The target is a PPOX class probable F420-dependent enzyme from Actinomycetes.

Target sequence: MTALPEAARALVDAPEFAVLATGERHQCVMWVGRDGDELFMVTKDFRRQARDVAADPRVSVVLYARDKPQHYARIEGVARLESEGATALMDRLALAYTGAPHVVADPAQETSRVVLRITPDKVAVYGSPR

Starting nanobody, numbered sequentially along the chain: QVQLQESGGGLVQAGGSLRLSCAASGRISSLGDVGWFRQAPGTEREFVAAINVGDGETYYADSVKGRFTISIDKAKNTVYLQMNSLKPEDTAVYYCAAELPGNLPDDYDYWGQGTQVTVSS

Folding the sequences together gives this model.
Amino acid sequence: MTALPEAARALVDAPEFAVLATGERHQCVMWVGRDGDELFMVTKDFRRQARDVAADPRVSVVLYARDKPQHYARIEGVARLESEGATALMDRLALAYTGAPHVVADPAQETSRVVLRITPDKVAVYGSPR
Amino acid sequence: QVQLQESGGGLVQAGGSLRLSCAASGRISSLGDVGWFRQAPGTEREFVAAINVGDGETYYADSVKGRFTISIDKAKNTVYLQMNSLKPEDTAVYYCAAELPGNLPDDYDYWGQGTQVTVSS
């Protein structure tokens, strides 16, 4: 369990887009948030990143400042899947990234929604925010 | 703005096969994942299979893995679901669905009207 450095917290809170690496060679772009020093992401249980985490919980995350890409964080950790609260966390992410809440237009899509909760175990920050 | 139209449903005996087709009205190359969902009466709609248009990667629900195969013919703008070794519990309305590229937001944007598959014992 590793605390996030202030610079890494700032990248998450900006928010910057995250690249999530799962399994052997799968990578995808994700919205990311945090509760304290734990990260969370929201996806669907049938998506590759969710299935990869179910098989092997080790993940890595890269975030970089969009206006200064040399400033970035690399976060390694262990992920777990959580079904409860996924719609509410999707709402928090939608607000952070788009400025609007998540609209539940099709309730059937909410039943497959899962949280990837990530506990960091190694964090490196590169470059300077200023 | 993509319209999806399913075809190929019908009645089949247990153990039999059907191939579903999902024809897209727009360019399928502008989509991310295209997939199949199904809904039986009194149940929630459930994921069956999907294919990523960009790299051809496929993924399946555990209940159909090994029996169903999803494929894409980009030239015909069509996604197929080959369903083999059909069981009565596969009886459902099957919907084709597609999403715009990327995982953000992670919802399917376009849906067909569905095609009925009925598997008799």
């Amino acid at each position: 369990m590793t605390a996030l450095p202030e610079a890494a917290r700032a990248l998450v809170d900006a928010p910057e887009f995250a690249v999530l690496a799962t399994g052997e060679r799968h990578q995808c772009v994700m919205w990311v948030g945090r509760d304290g020093d734990e990260l969370f992401m929201v996806t669907k249980d049938f998506r590759r990143q969710a299935r990869d985490v179910a098989a092997d919980p080790r993940v890595s995350v890269v975030l970089y400042a969009r206006d200064k890409p040399q400033h970035y964080a690399r976060i390694e950790g262990v992920a777990r899947l959580e079904s409860e609260g996924a719609t509410a966390l999707m709402d928090r992410l939608a607000l952070a990234y788009t400025g609007a809440p998540h609209v539940v237009a099709d309730p059937a899509q909410e039943t497959s929604r899962v949280v990837l909760r990530i506990t960091p175990d190694k964090v490196a920050v590169y470059g300077s925010p200023r | 703005q993509v319209q999806l139209q399913e075809s190929g449903g019908g009645l089949v005996q247990a153990g039999g096969s059907l191939r579903l087709s999902c024809a897209a009205s727009g360019r399928i190359s502008s989509l991310g994942d295209v997939g199949w969902f199904r809904q039986a009466p009194g149940t929630e709609r459930e994921f069956v299979a999907a294919i990523n248009v960009g790299d051809g990667e496929t993924y399946y629900a555990d209940s159909v893995k090994g029996r169903f195969t999803i494929s894409i013919d980009k030239a015909k703008n069509t996604v197929y679901l080959q369903m083999n070794s059909l069981k009565p519990e596969d009886t459902a309305v099957y919907y084709c669905a597609a999403e715009l590229p990327g995982n953000l937001p992670d919802d399917y944007d376009y849906w067909g009207q569905g095609t009925q598959v009925t598997v008799s014992s």

All structures and effects described here come from computation, and none has been measured by experiment.

## Variant 1: L104V and D106K

Both edits fall in the binder's CDR3. L104 rests against the target's F17 and W31, while D106 hydrogen-bonds to the target's T43 and K44 and forms a salt bridge with R47. After the edits, the modelled interface is plausibly less stable than that of the starting design, which remains the incumbent. No reliable pose emerges. Valine shortens a hydrophobic contact and lysine brings positive charge to a basic patch, so either could be responsible.

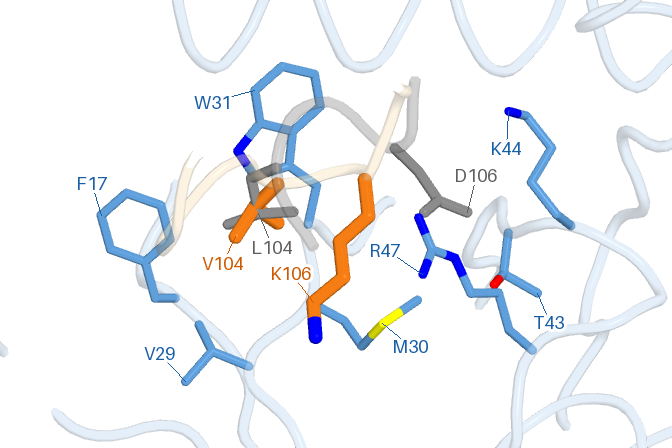
L104V and D106K near F17, W31, T43, K44 and R47, with old side chains in gray, new ones in orange and target residues in blue. Only one of the repeated predictions is pictured each time, with dashes for its possible hydrogen bonds; some don't hold up in repeat predictions, and the text doesn't count them.

## Variant 2: E99Y and D107Q

In CDR3, E99 pairs with the target's R47, and D107 pairs with K44 and R113 while touching Q109. Together these edits lower predicted affinity, and the incumbent stays. The variant cannot be placed with confidence. Losing acidic partners for the target's basic residues is a likely cause, though the share of each edit is unknown.

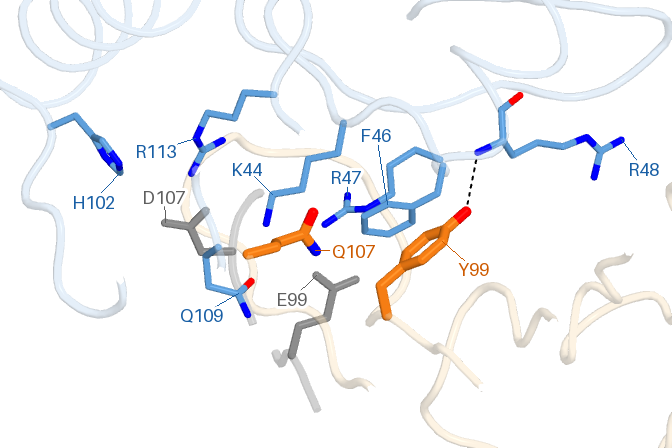
E99Y and D107Q with target residues including K44, R47, Q109 and R113.

## Variant 3: T58K and D106W

T58, in CDR2, has no consistent contact with the target, whereas D106 engages the target's T43, K44 and R47. Predicted binding deteriorates, so neither edit is kept. The pose is uncertain. Tryptophan may fit the aspartate's site poorly, but an effect of the added lysine cannot be excluded.

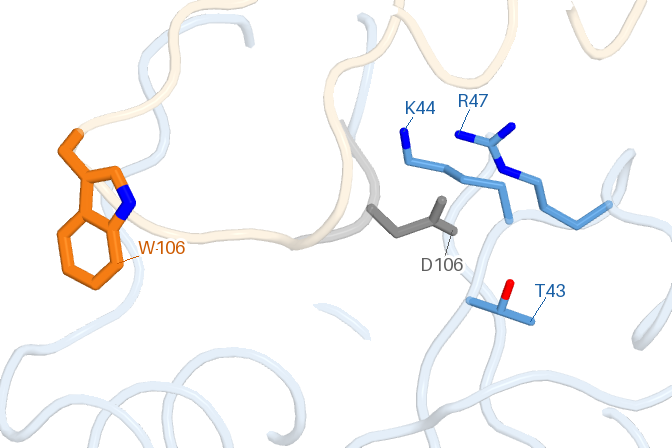
D106W beside the target's T43, K44 and R47, with the variant overlaid on the incumbent's pose.

## Variant 4: P105E and Y108F

In CDR3, P105 lies against the target's M90. Y108 lies against F46, and its backbone hydrogen-bonds to the target's Q109. With these edits included, the binder is expected to outbind the incumbent, and it becomes the new one.

E105 keeps the M90 contact, reaches the target's W31 and H102, and hydrogen-bonds to H102 and, through its backbone, to R113. F108 retains the tyrosine's contacts and also meets R47, while the binder's D106 now packs against K44. A longer, polar side chain at 105 and a more hydrophobic ring at 108 could each help, and this variant does not separate them.

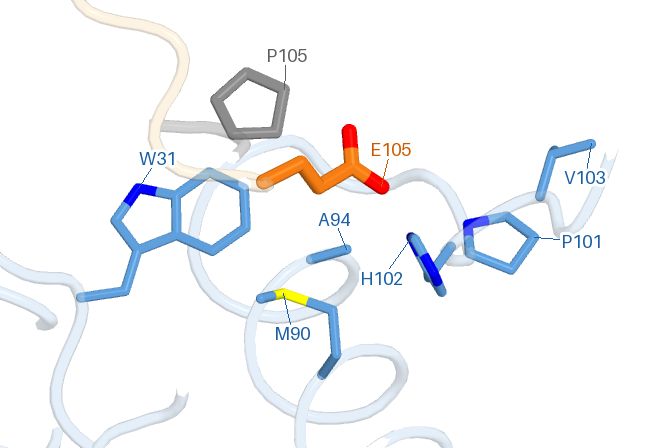
P105E among target residues including W31, M90 and H102.

## Variant 5: E57R and F108I

E57, in CDR2, forms a salt bridge with the target's R48, and F108 sits against the target's F46 and R47. The binder with both edits is a far weaker predicted hit than the incumbent and is set aside. It has no dependable pose. Arginine may be repelled by R48, and isoleucine lacks the flat face of a ring.

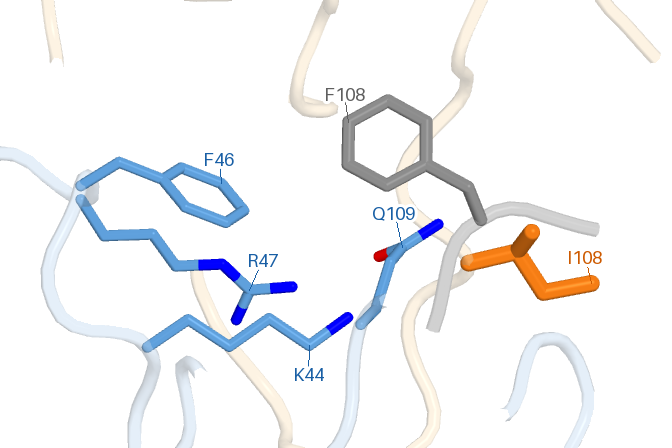
F108I near the target's K44, F46, R47 and Q109.

## Variant 6: F108D

This edit alone replaces the ring that contacts the target's F46 and R47, at a position whose backbone bonds to Q109. The computed interface is plausibly much less stable, and F108 is retained.

The new aspartate only grazes the target's A105 and D106, and the pose shifts. The binder's F47 and Y59 gain contacts with R51 and R48, respectively, but its D33 loses R47 and its framework R45 loses the target's D106 and A108. The ring probably helps to fix the orientation of the whole binder, a role that negative charge does not fill even near an arginine.

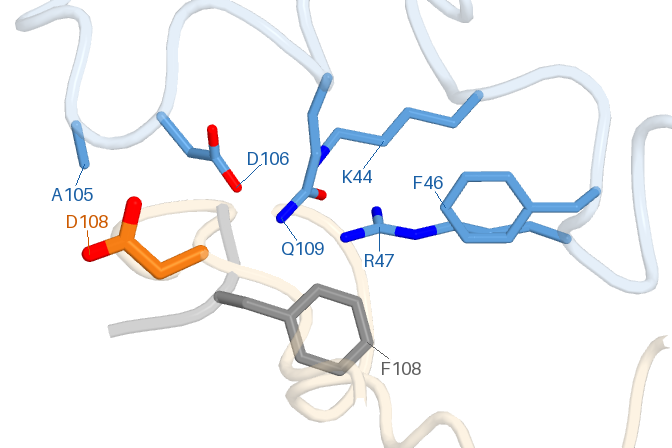
F108D with target residues including F46, R47, A105 and D106.

## Variant 7: D33Y

D33, in CDR1, forms a salt bridge with the target's R47. The edit lowers predicted affinity and is dropped. Y33 packs against R47, and the binder's Y59 gains contact with R48, but this packing apparently does not repay the lost charge pair.

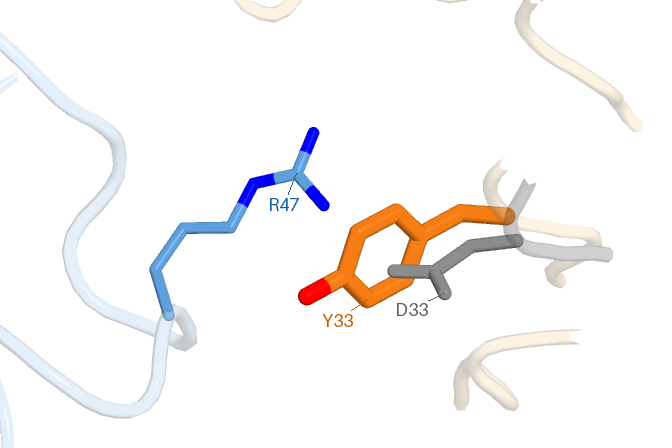
D33Y beside the target's R47.

## Variant 8: Y59F

In the incumbent, Y59 of CDR2 only brushes the target's F46, R47 and R51. Modelled binding deteriorates with phenylalanine, so tyrosine stays. F59 makes similarly faint contact with F46, R48 and R51. The hydroxyl may suit these polar surroundings, but the contacts do not explain the loss.

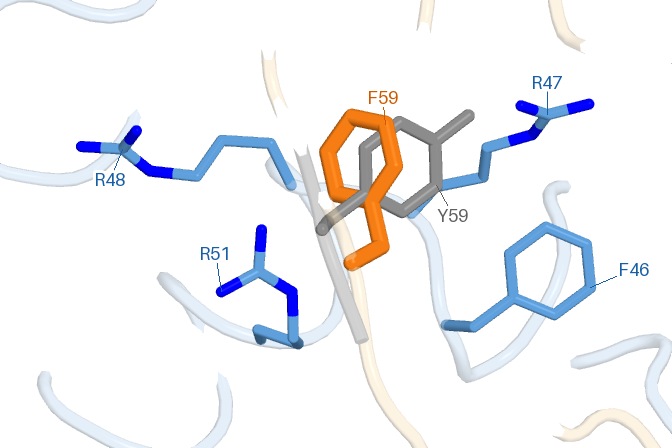
Y59F near the target's F46, R47, R48 and R51.

## Variant 9: E99I

Here the glutamate that pairs with the target's R47 becomes a branched hydrophobic residue. With E99I included, the binder is expected to underperform the incumbent, which stands. I99 touches the target's F46 and R47 in a different pose. As at binder position 33, packing seems a poor substitute for a salt bridge to R47.

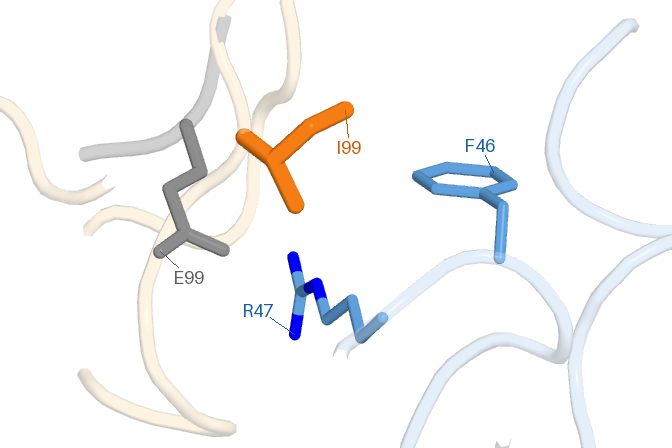
E99I near the target's F46 and R47, with the earlier binder overlaid on the new pose.

## Variant 10: E57R and L104S

E57 pairs with the target's R48, and in the incumbent L104 contacts the target's F17, V29 and W31. This binder is a much weaker predicted hit and is discarded. Its placement is unresolved. Serine offers little to a hydrophobic patch, but E57R, shared with variant 5, could also account for the decline.

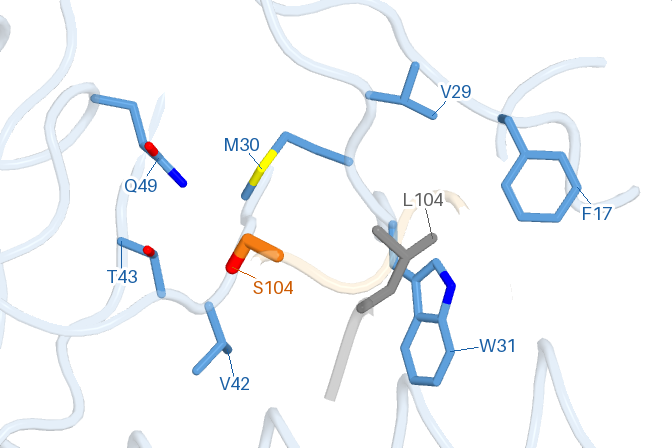
L104S with target residues including F17, V29, M30 and W31.

## Variant 11: L104I

The leucine against the target's F17, V29 and W31 is exchanged for its isomer. The predicted interface is plausibly less stable, and the incumbent is unchanged. I104 keeps F17 and W31 but misses V29, and the neighbouring E105 loses the target's M90. Since the two residues are equal in size, shape is the likely cause: branching close to the backbone seems to fill this site less well.

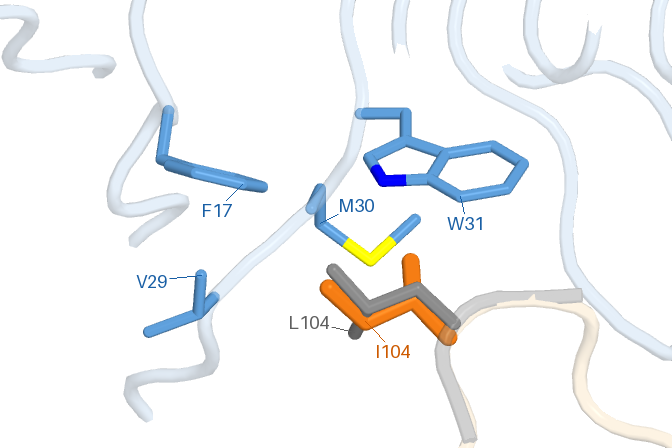
L104I near the target's F17, V29, M30 and W31.

## Variant 12: F108Q

A neutral polar side chain replaces the ring lying against the target's F46 and R47. The edit sharply lowers computed affinity and is not kept. Q108 makes no lasting contact, and the pose shifts, with the same gains and losses elsewhere as in variant 6. That resemblance suggests that the missing ring, more than the aspartate's charge, explains the earlier result.

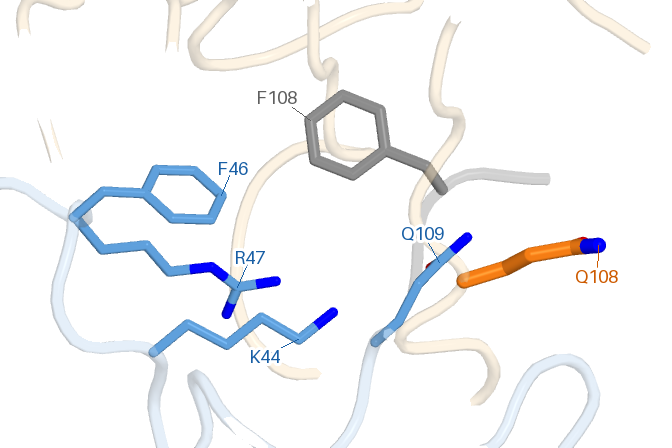
F108Q near the target's K44, F46, R47 and Q109.

## Variant 13: E57Y

This edit removes the CDR2 glutamate that forms a salt bridge with the target's R48. Predicted binding improves, and the variant becomes the incumbent. Y57 packs against R48. An aromatic face can lie favorably along an arginine, and here that may be worth more than the charge pair. The similar exchange at binder position 33 went the other way, so each salt bridge needs its own test.

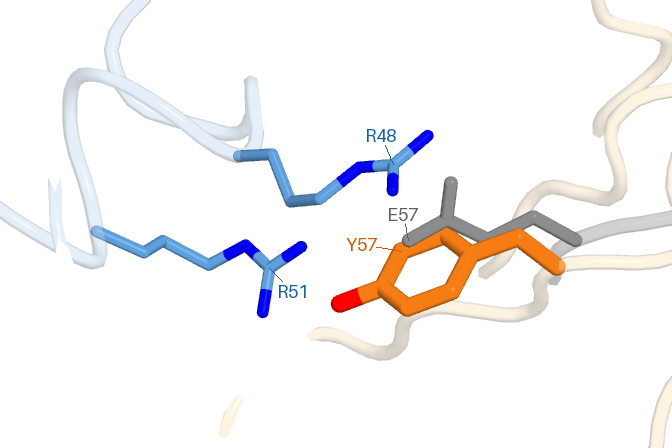
Binder edit E57Y beside the target's R48 and R51.

## Variant 14: Y59R and D106L

Y59 now rests against the target's F46 and R51 and hydrogen-bonds to R47. The binder's D106 still engages T43, K44 and R47. With these edits, the binder is expected to fall far short of the incumbent, so both are dropped. No trustworthy pose is found. Arginine adds positive charge among target arginines, and leucine's side chain cannot hydrogen-bond; either may contribute.

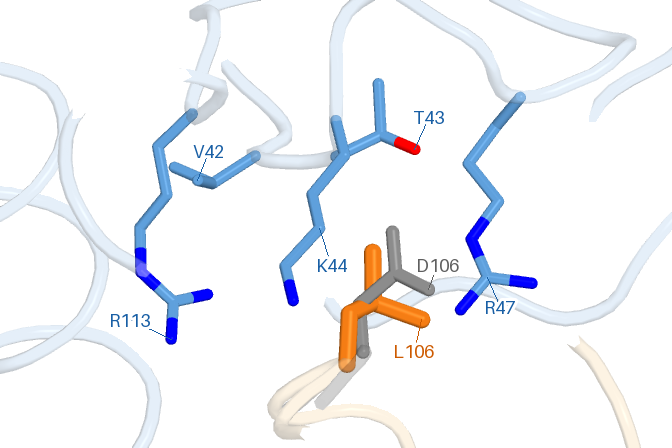
D106L with target residues including T43, K44, R47 and R113.

## Variant 15: D106Y and F108Y

The binder's D106 bonds to the target's T43, K44 and R47, while F108 contacts F46, R47 and Q109. The binder with tyrosine at both positions is a comparable predicted hit, and the incumbent stays.

Y106 packs against the target's M30, T43 and R47, keeps a backbone hydrogen bond to K44 and adds a hydrogen bond to Q49. Y108 holds F46 and Q109 but no longer touches R47. Elsewhere, the binder's D107 loses Q109, E105 gains packing on H102, and K65 approaches the like-charged R51. The new contacts may offset the lost salt bridge, so an acid at 106 is not indispensable, at least alongside Y108.

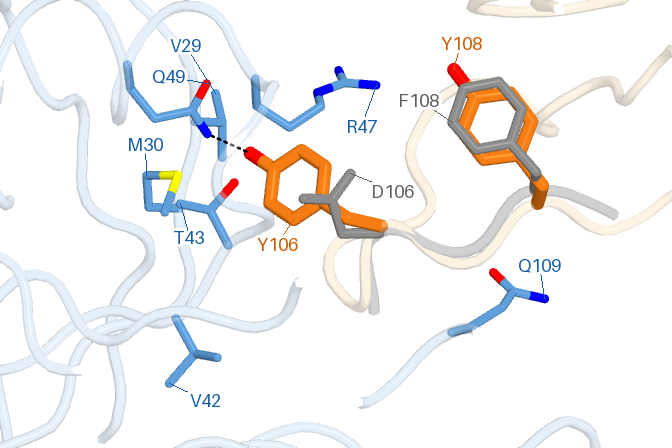
D106Y and F108Y with target residues including M30, T43, R47, Q49 and Q109.

## Variant 16: E99R

This edit reverses the charge of a residue paired with the target's R47. The modelled interface is plausibly far less stable, and E99 is retained. The variant has no convincing pose. Repulsion from R47 on top of the lost salt bridge would explain why the decline exceeds that seen with isoleucine.

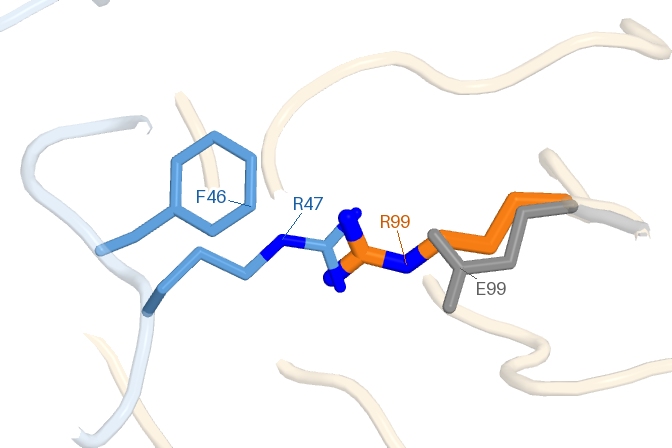
E99R near the target's F46 and R47, with the variant overlaid on the incumbent's pose.

## Variant 17: L104F

An aromatic ring replaces the leucine that contacts the target's F17, V29 and W31. The edit raises predicted affinity and is carried forward. F104 keeps those partners and reaches M30 as well. The binder's E105 gains packing on H102, although its K65 comes close to the like-charged R51. The larger, flat side chain probably fills this hydrophobic patch more completely than leucine or isoleucine.

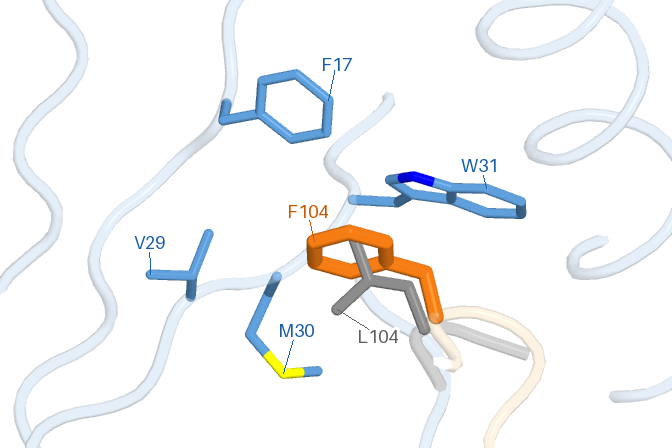
L104F against the target's F17, V29, M30 and W31.

## The resulting design

Variant 17 is the best design overall, carrying E57Y, L104F, P105E and Y108F. Its interface is modelled with confidence, and it is predicted to bind far better than the starting nanobody.

Final sequence: QVQLQESGGGLVQAGGSLRLSCAASGRISSLGDVGWFRQAPGTEREFVAAINVGDGYTYYADSVKGRFTISIDKAKNTVYLQMNSLKPEDTAVYYCAAELPGNFEDDFDYWGQGTQVTVSS

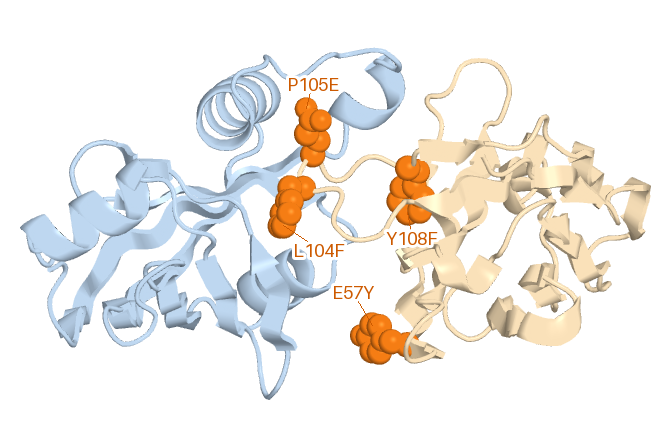
The whole final complex, with the target in pale blue, the binder in pale orange and the side chains that differ from the start as orange spheres.

## What the target wants

The predictions favor aromatic side chains at key binder positions: phenylalanine at 104 against the target's F17, V29, M30 and W31, a ring at 108 against F46, and tyrosine at 57 against R48. They also prefer tyrosine to phenylalanine at 59.

Around the target's R47, they favor acids at binder positions 33 and 99. Aspartate at 106 serves the same region, though tyrosine there is tolerated alongside Y108. The binder's D107 pairs with K44 and R113, and E105 reaches H102, but neither position was edited alone.

The changes to avoid, on these predictions, are aspartate or glutamine in place of the ring at 108, isoleucine at 104, and loss of the acid at 33 or 99. Every variant that adds positive charge to the binder also fares worse against this basic surface, although only E99R shows that in isolation.